Client: The target is a DUF1330 domain-containing protein from Betaproteobacteria.

Target sequence: MPAYYVGTIQVTNVEIWQQYVSQVGATIEAYGGEVMFRGTRDSGPLPAVRSGSRLIVVLRFVDEGAASRWHESADYQRLVPLRDAGAEVSLMLYSGAT

Starting minibinder: QSMAEAAEEIVEEMKEDAEEIFDMLVGELSYRLQKNEKVPEDFLEFLEALAEYALAQADPDDEDLIRAIKMALRLIRRMREMNEEEEEEQ

In silico complex, binder last:
């Protein structure tokens, strides 16, 4: 049963945020995750990310266990200070089980 | 947590940004359609629930928001119909 992390984001330091983004993708892929949506895709129609930008991200994992293993992983958790230095982030986990 | 309950919580978090978020969603789905990238049916179900809840909660006087949500719903529903047609042909 797939599980989703949905993130709401307010960028506060664009350079630091971009450092985080450049590294987080590998941690997601390591646990079978897929980025379903990110409002800042470079190839999309959206404007460049700046300080103050508000964004949403949706990640999909095969199940809740995979999503939790990613979120709790050392590789992801090591990046959280960088994430929080660049943005105010709220991540919420949802599954379609009920 | 059901899809509907998840959508409710997400929409409450989106609040002030809802119009922009649905505009970005339309852009992303349109991009995937143009690239012939499949979008999983369970994700489309999730997005439809999200948009339907957002439409139900939208201020009726916020015409720009309502328009953005309706555009997203049209695209999501069309993509789900295309998935159904492919299954019926095979």
């Amino acid at each position: 049963m797939p599980a989703y992390y949905v993130g709401t984001i307010q960028v506060t330091n664009v350079e630091i945020w971009q450092q985080y983004v450049s590294q987080v993708g590998a941690t997601i892929e390591a646990y079978g995750g897929e980025v379903m949506f990110r409002g800042t895709r470079d190839s999309g129609p959206l404007p460049a990310v700046r300080s103050g930008s508000r964004l949403i991200v949706v990640l999909r994992f095969v199940d809740e266990g995979a999503a939790s293993r990613w979120h709790e992983s050392a590789d992801y958790q090591r990046l959280v200070p960088l994430r929080d230095a660049g943005a105010e982030v709220s991540l919420m986990l949802y599954s379609g089980a009920t | 947590q059901s899809m509907a309950e998840a959508a409710e919580e997400i929409v409450e978090e989106m609040k002030e940004d809802a119009e922009e978020i649905f505009d970005m969603l339309v852009g992303e789905l349109s991009y995937r359609l143009q690239k012939n990238e499949k979008v999983p049916e369970d994700f489309l179900e999730f997005l439809e629930a999200l948009a339907e809840y957002a439409l139900a909660q939208a201020d009726p006087d916020d015409e720009d928001l309502i328009r953005a949500i309706k555009m997203a719903l049209r695209l999501i529903r069309r993509m789900r119909e295309m998935n159904e047609e492919e299954e019926e042909e095979q």

Consultant: All structures and binding effects here are computed predictions, untested by experiment.

Client: Does G27→S with F46→M strengthen the binder's hold?

Consultant: No, predicted binding stays about the same. Binder position 27 makes no steady contact either way. F46, in helix 3, grazes target V6 and V58, while methionine rests against Y4 and V58 without evident benefit. The start remains the template, the best design so far, on which each variant is built.

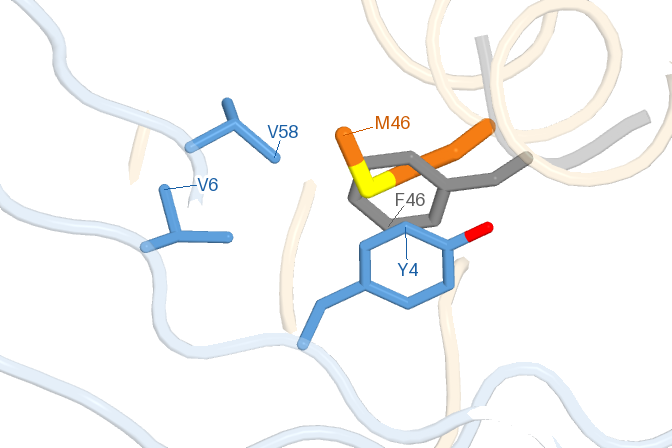
F46→M beside target Y4, V6 and V58, with the old side chain gray, the new one orange and target residues blue. Throughout, dashed lines are the polar contacts of just the one model drawn; the text counts only contacts that most of the models share.

Client: True or false: with E16→F and F46→H, the variant binds less well than the template.

Consultant: True, as modeled. Binder E16 and F46 only brush the target, and the variant has no reliable pose to explain the loss. Polar histidine may suit target V6 and V58 poorly.

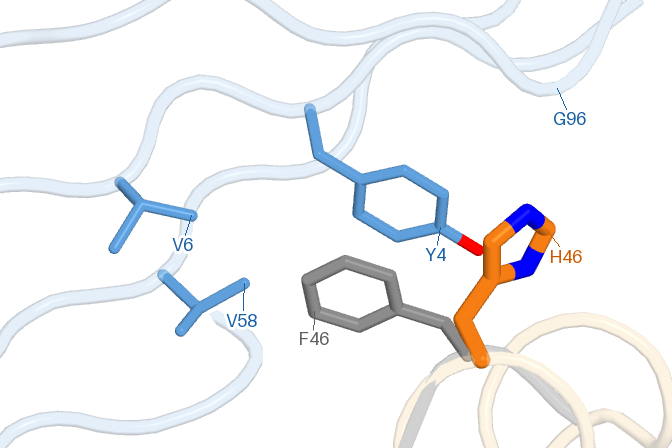
F46→H, overlaid on the template's pose, near target Y4, V6 and V58.

Client: Do E8→R, E9→D and D17→E make the binder less sticky?

Consultant: No, it is predicted to be about equally sticky, so the template stays. Binder position 8 has no steady contact, the shorter D9 loses a hydrogen bond to target Y94, and E17 touches target R54 without the former salt bridge. Neither bond seems essential.

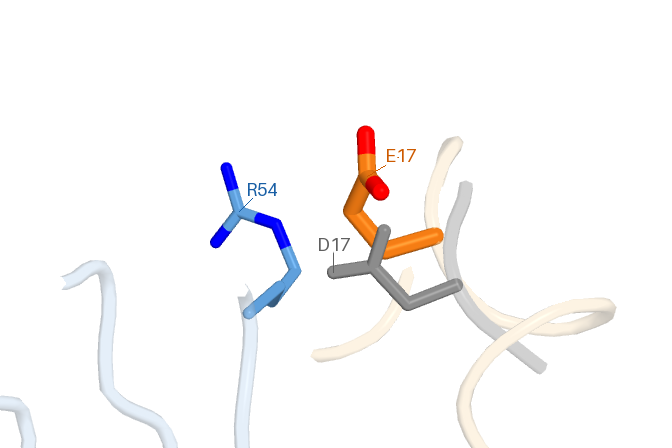
D17→E beside target R54.

Client: Tell me whether E9→M with E16→D leaves binding better or worse.

Consultant: Better, by prediction, and both enter the template. In helix 1, binder M9 replaces the hydrogen bond to target Y94 with packing, while position 16 gives up its faint touch on target R54. Methionine plausibly suits the aromatic ring, though neither mutation is isolated.

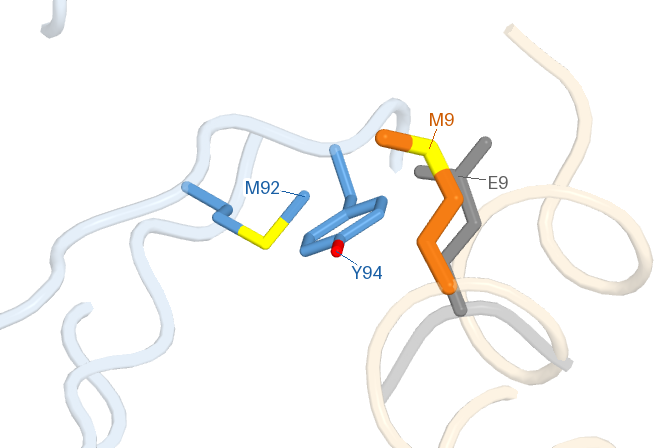
E9→M beside target M92 and Y94.

Client: Is D17→Y with I21→R likely to strengthen binding?

Consultant: No, it is expected to weaken it, and no dependable pose emerges. Tyrosine cannot keep binder D17's salt bridge to target R54, and arginine puts a charge where binder I21 meets the hydrophobic target I56. Either could hurt.

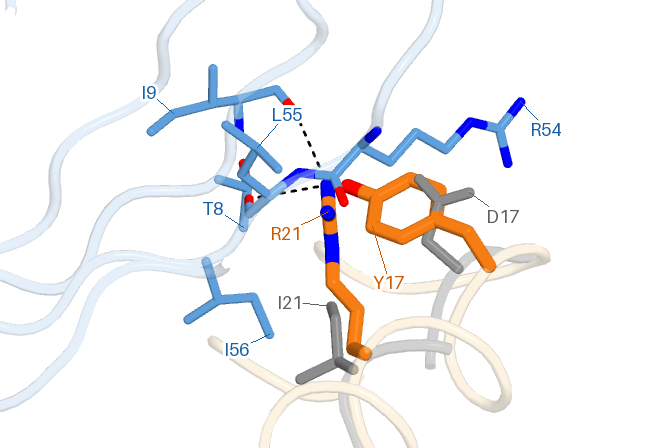
I21→R and D17→Y near target R54, L55 and I56.

Client: Do M24→Q and E45→Q strengthen binding?

Consultant: Yes, computed binding improves, and both are kept. In helix 2, binder M24 lies against target G39, T40, R41 and I56, whereas Q24 retains only G39. Binder position 45 has no steady contact, and E13 gains packing on target T8. These contacts do not readily explain the improvement.

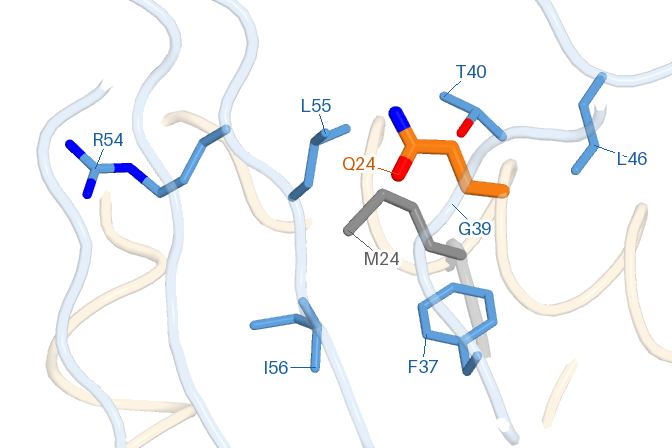
M24→Q among target F37, G39, T40 and I56.

Client: True or false: E13→P with E20→Q binds less well than the template.

Consultant: True, predicted binding falls. Binder E13 touches target T8 and makes a backbone hydrogen bond to R54; proline loses both and may distort helix 1. Binder position 20 stops grazing target S53, and binder I10 leaves target I56, although binder M14 reaches T8.

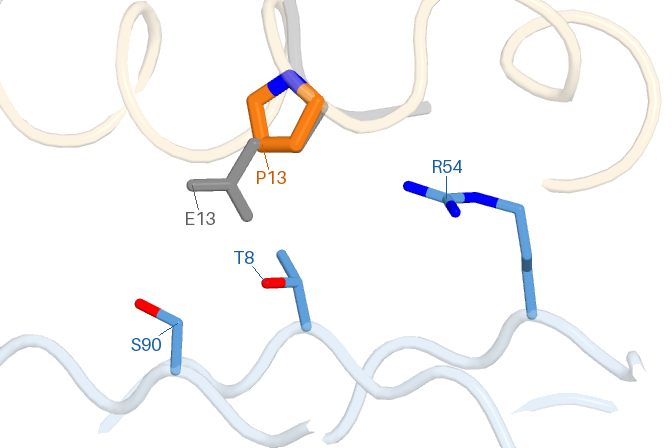
E13→P near target T8, R54 and S90.

Client: With M9→E and D17→N, does the binder become less sticky?

Consultant: Yes, less sticky in the prediction. Binder position 9 trades packing on target M92 for a hydrogen bond to Y94, and neutral N17 touches target R54 without a salt bridge. Since an earlier variant tolerates losing that bridge, methionine's removal is the likelier cause.

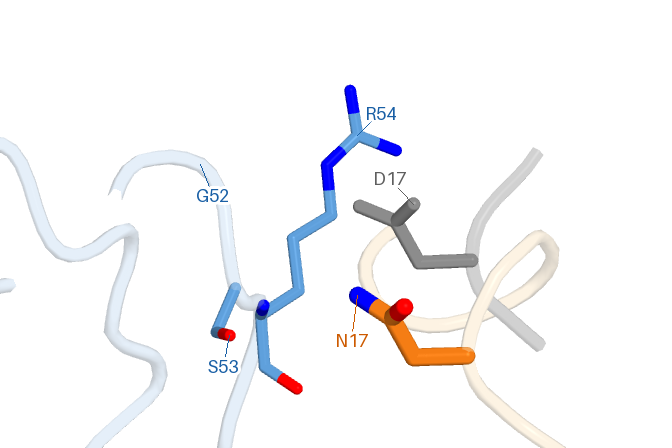
D17→N beside target G52, S53 and R54.

Client: Do A4→T, I10→K and L25→F leave binding better or worse?

Consultant: Worse, as computed, and the pose shifts. Binder I10 packs against target V6 and I56; lysine instead reaches Y94 and the L93 backbone. Binder F25 adds target I56 to its F37 contact, position 4 stays uninvolved, and binder A6 and E13 lose packing. A charge may fit the hydrophobic patch badly.

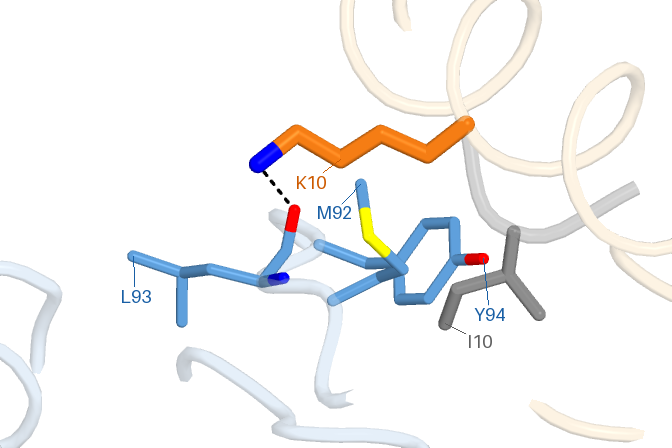
I10→K near target M92, L93 and Y94, with the old binder laid onto the new pose.

Client: Is Y31→L with R32→Y likely to strengthen binding?

Consultant: Yes, that is the prediction, and both join the template. Binder Y32 keeps the hydrogen bond to target M36's backbone while removing a positive charge near target R41, perhaps relieving repulsion. L31 loses tyrosine's contacts with target R41 and P45, but binder Q24 and E28 gain hydrogen bonds to the target backbone at I56 and R38, respectively.

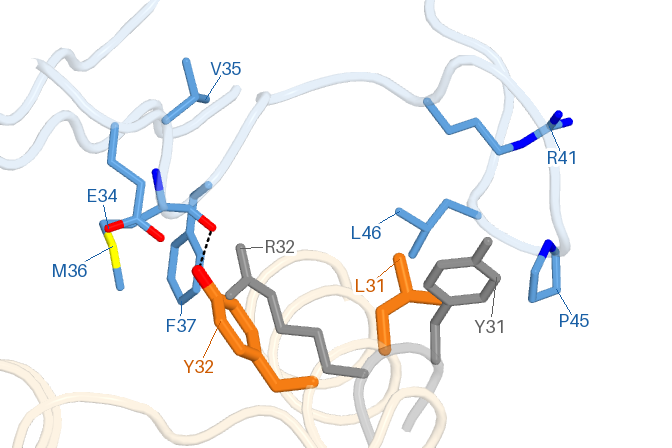
R32→Y and Y31→L near target M36, R41 and P45.

Client: Does E20→D with D42→Y strengthen binding?

Consultant: No, predicted binding is far weaker, with no trustworthy pose. Binder E20 only skims target S53 and R54, but D42 packs against and hydrogen-bonds to target Y4. A bulky ring may not fit there.

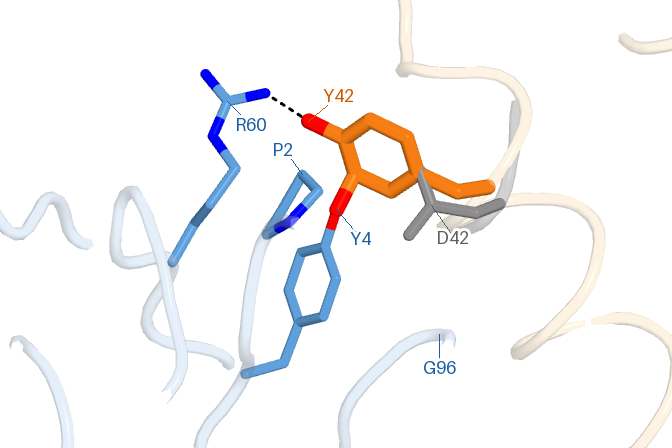
D42→Y among target P2, Y4, R60 and G96.

Client: True or false: I21→E with F46→V binds less well than the template.

Consultant: True, far less well as modeled, and its placement is uncertain. In the template, binder I21 rests on target R54 and I56, and F46 now on V6 and Y94. Adding charge at one site and shortening the other probably undermines hydrophobic packing.

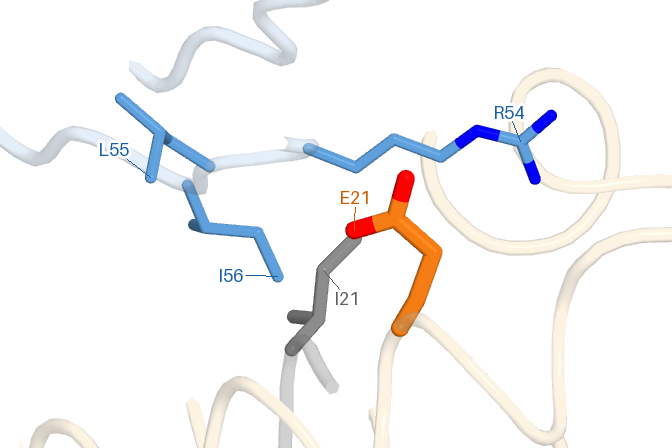
I21→E beside target R54, L55 and I56.

Client: Do M14→P and Q24→T make the binder less sticky?

Consultant: Yes, it is expected to be much less sticky, with no clear pose. Binder M14 hardly meets target R54, but proline could disrupt its helix. Threonine may be too short to keep binder Q24's hydrogen bond to target I56's backbone.

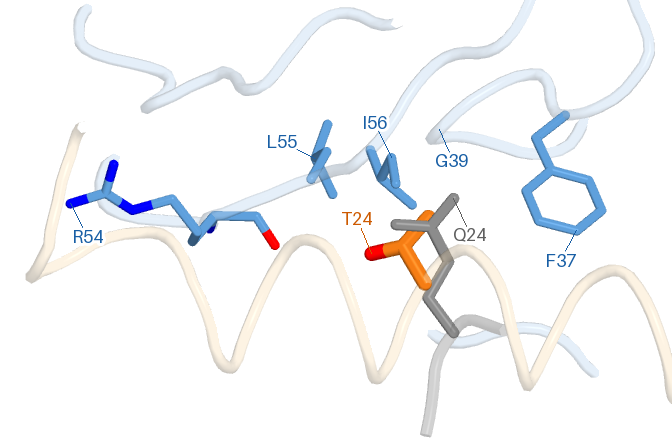
Q24→T, overlaid on the template's pose, near target G39, R54 and I56.

Client: Tell me whether L31→I with F46→V binds better or worse.

Consultant: Far worse, by prediction, and the binder cannot be placed reliably. Binder L31 has no steady contact, while F46 meets target V6 and Y94. Valine at 46 again accompanies a large loss, perhaps because it is short and poorly suited to helices, but it never appears alone.

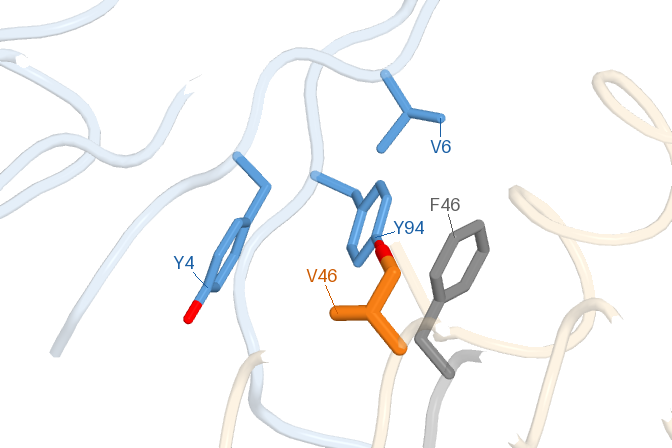
F46→V near target Y4, V6 and Y94.

Client: Is M9→Q with P40→I likely to strengthen binding?

Consultant: No, computed binding is much weaker, and the pose is unresolved. Binder M9 contacts target M92, and P40, in a binder loop, sits against target M36 and R60. Glutamine may weaken the nonpolar contact, while losing proline may loosen the loop.

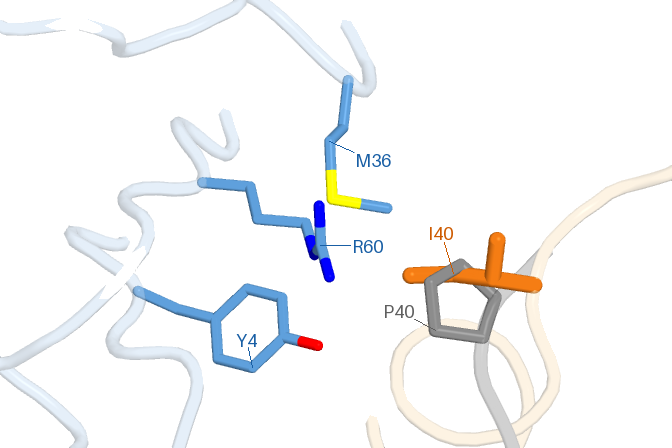
P40→I near target Y4, M36 and R60.

Client: Do E28→N, F46→L and A49→R strengthen binding?

Consultant: Yes, predicted binding improves, and all three are kept. Binder N28 still contacts target F37 and R38's backbone but loses the bond to G39. L46 leaves target V6 and Y94 and only brushes V58; position 49 makes no steady contact. Binder Q1, E5 and A6 gain contacts with target S95, Y94 and V6, respectively, while helix 2 loses some packing on F37 and I56. Leucine may let helix 1 settle closer, but the credit cannot be separated.

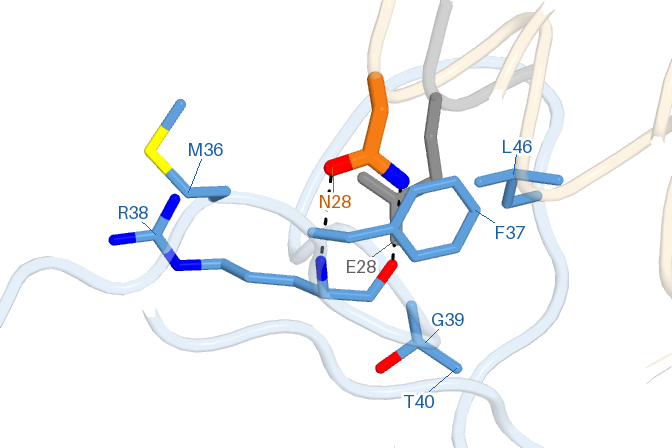
E28→N beside target F37, R38 and G39.

Client: Which design is best overall?

Consultant: That variant, predicted to bind far better than the start, with a confidently modeled interface. It carries E9→M, E16→D, M24→Q, E28→N, Y31→L, R32→Y, E45→Q, F46→L and A49→R.

Final sequence: QSMAEAAEMIVEEMKDDAEEIFDQLVGNLSLYLQKNEKVPEDFLQLLERLAEYALAQADPDDEDLIRAIKMALRLIRRMREMNEEEEEEQ

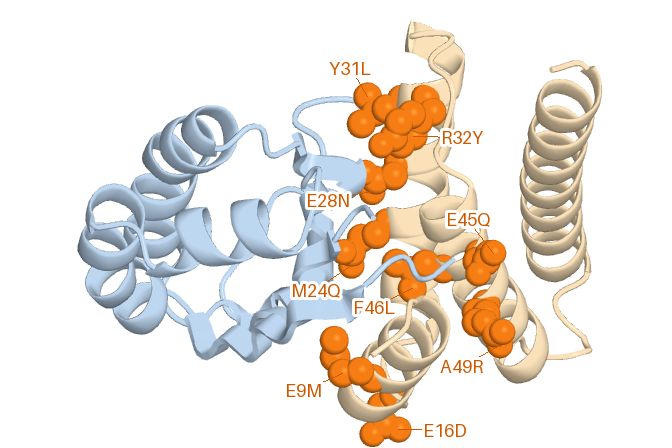
The final complex, with the target pale blue, the binder pale orange and side chains that differ from the start as orange spheres.

Client: What does this target want from a binder?

Consultant: The predictions favor nonpolar side chains over the target's strands: binder A6, M9, I10, M14 and I21 across target V6, I56 and Y94, and binder P40, F43 and L47 across target M36, F37 and V58. They also favor polar partners alongside: binder Q24, N28 and Y32 for the target backbone, and E13, D17 and D42 for target T8, R54 and Y4, respectively. Binder position 46 accepts phenylalanine, methionine or leucine.

Because the mutations come in groups, the cautions are inferences. In the binder, avoid charge at 10 or 21, positive charge near target R41, proline at 13 or 14, and valine or histidine at 46. Be wary of making 9 polar, shortening Q24, replacing P40 or putting a bulky ring at 42.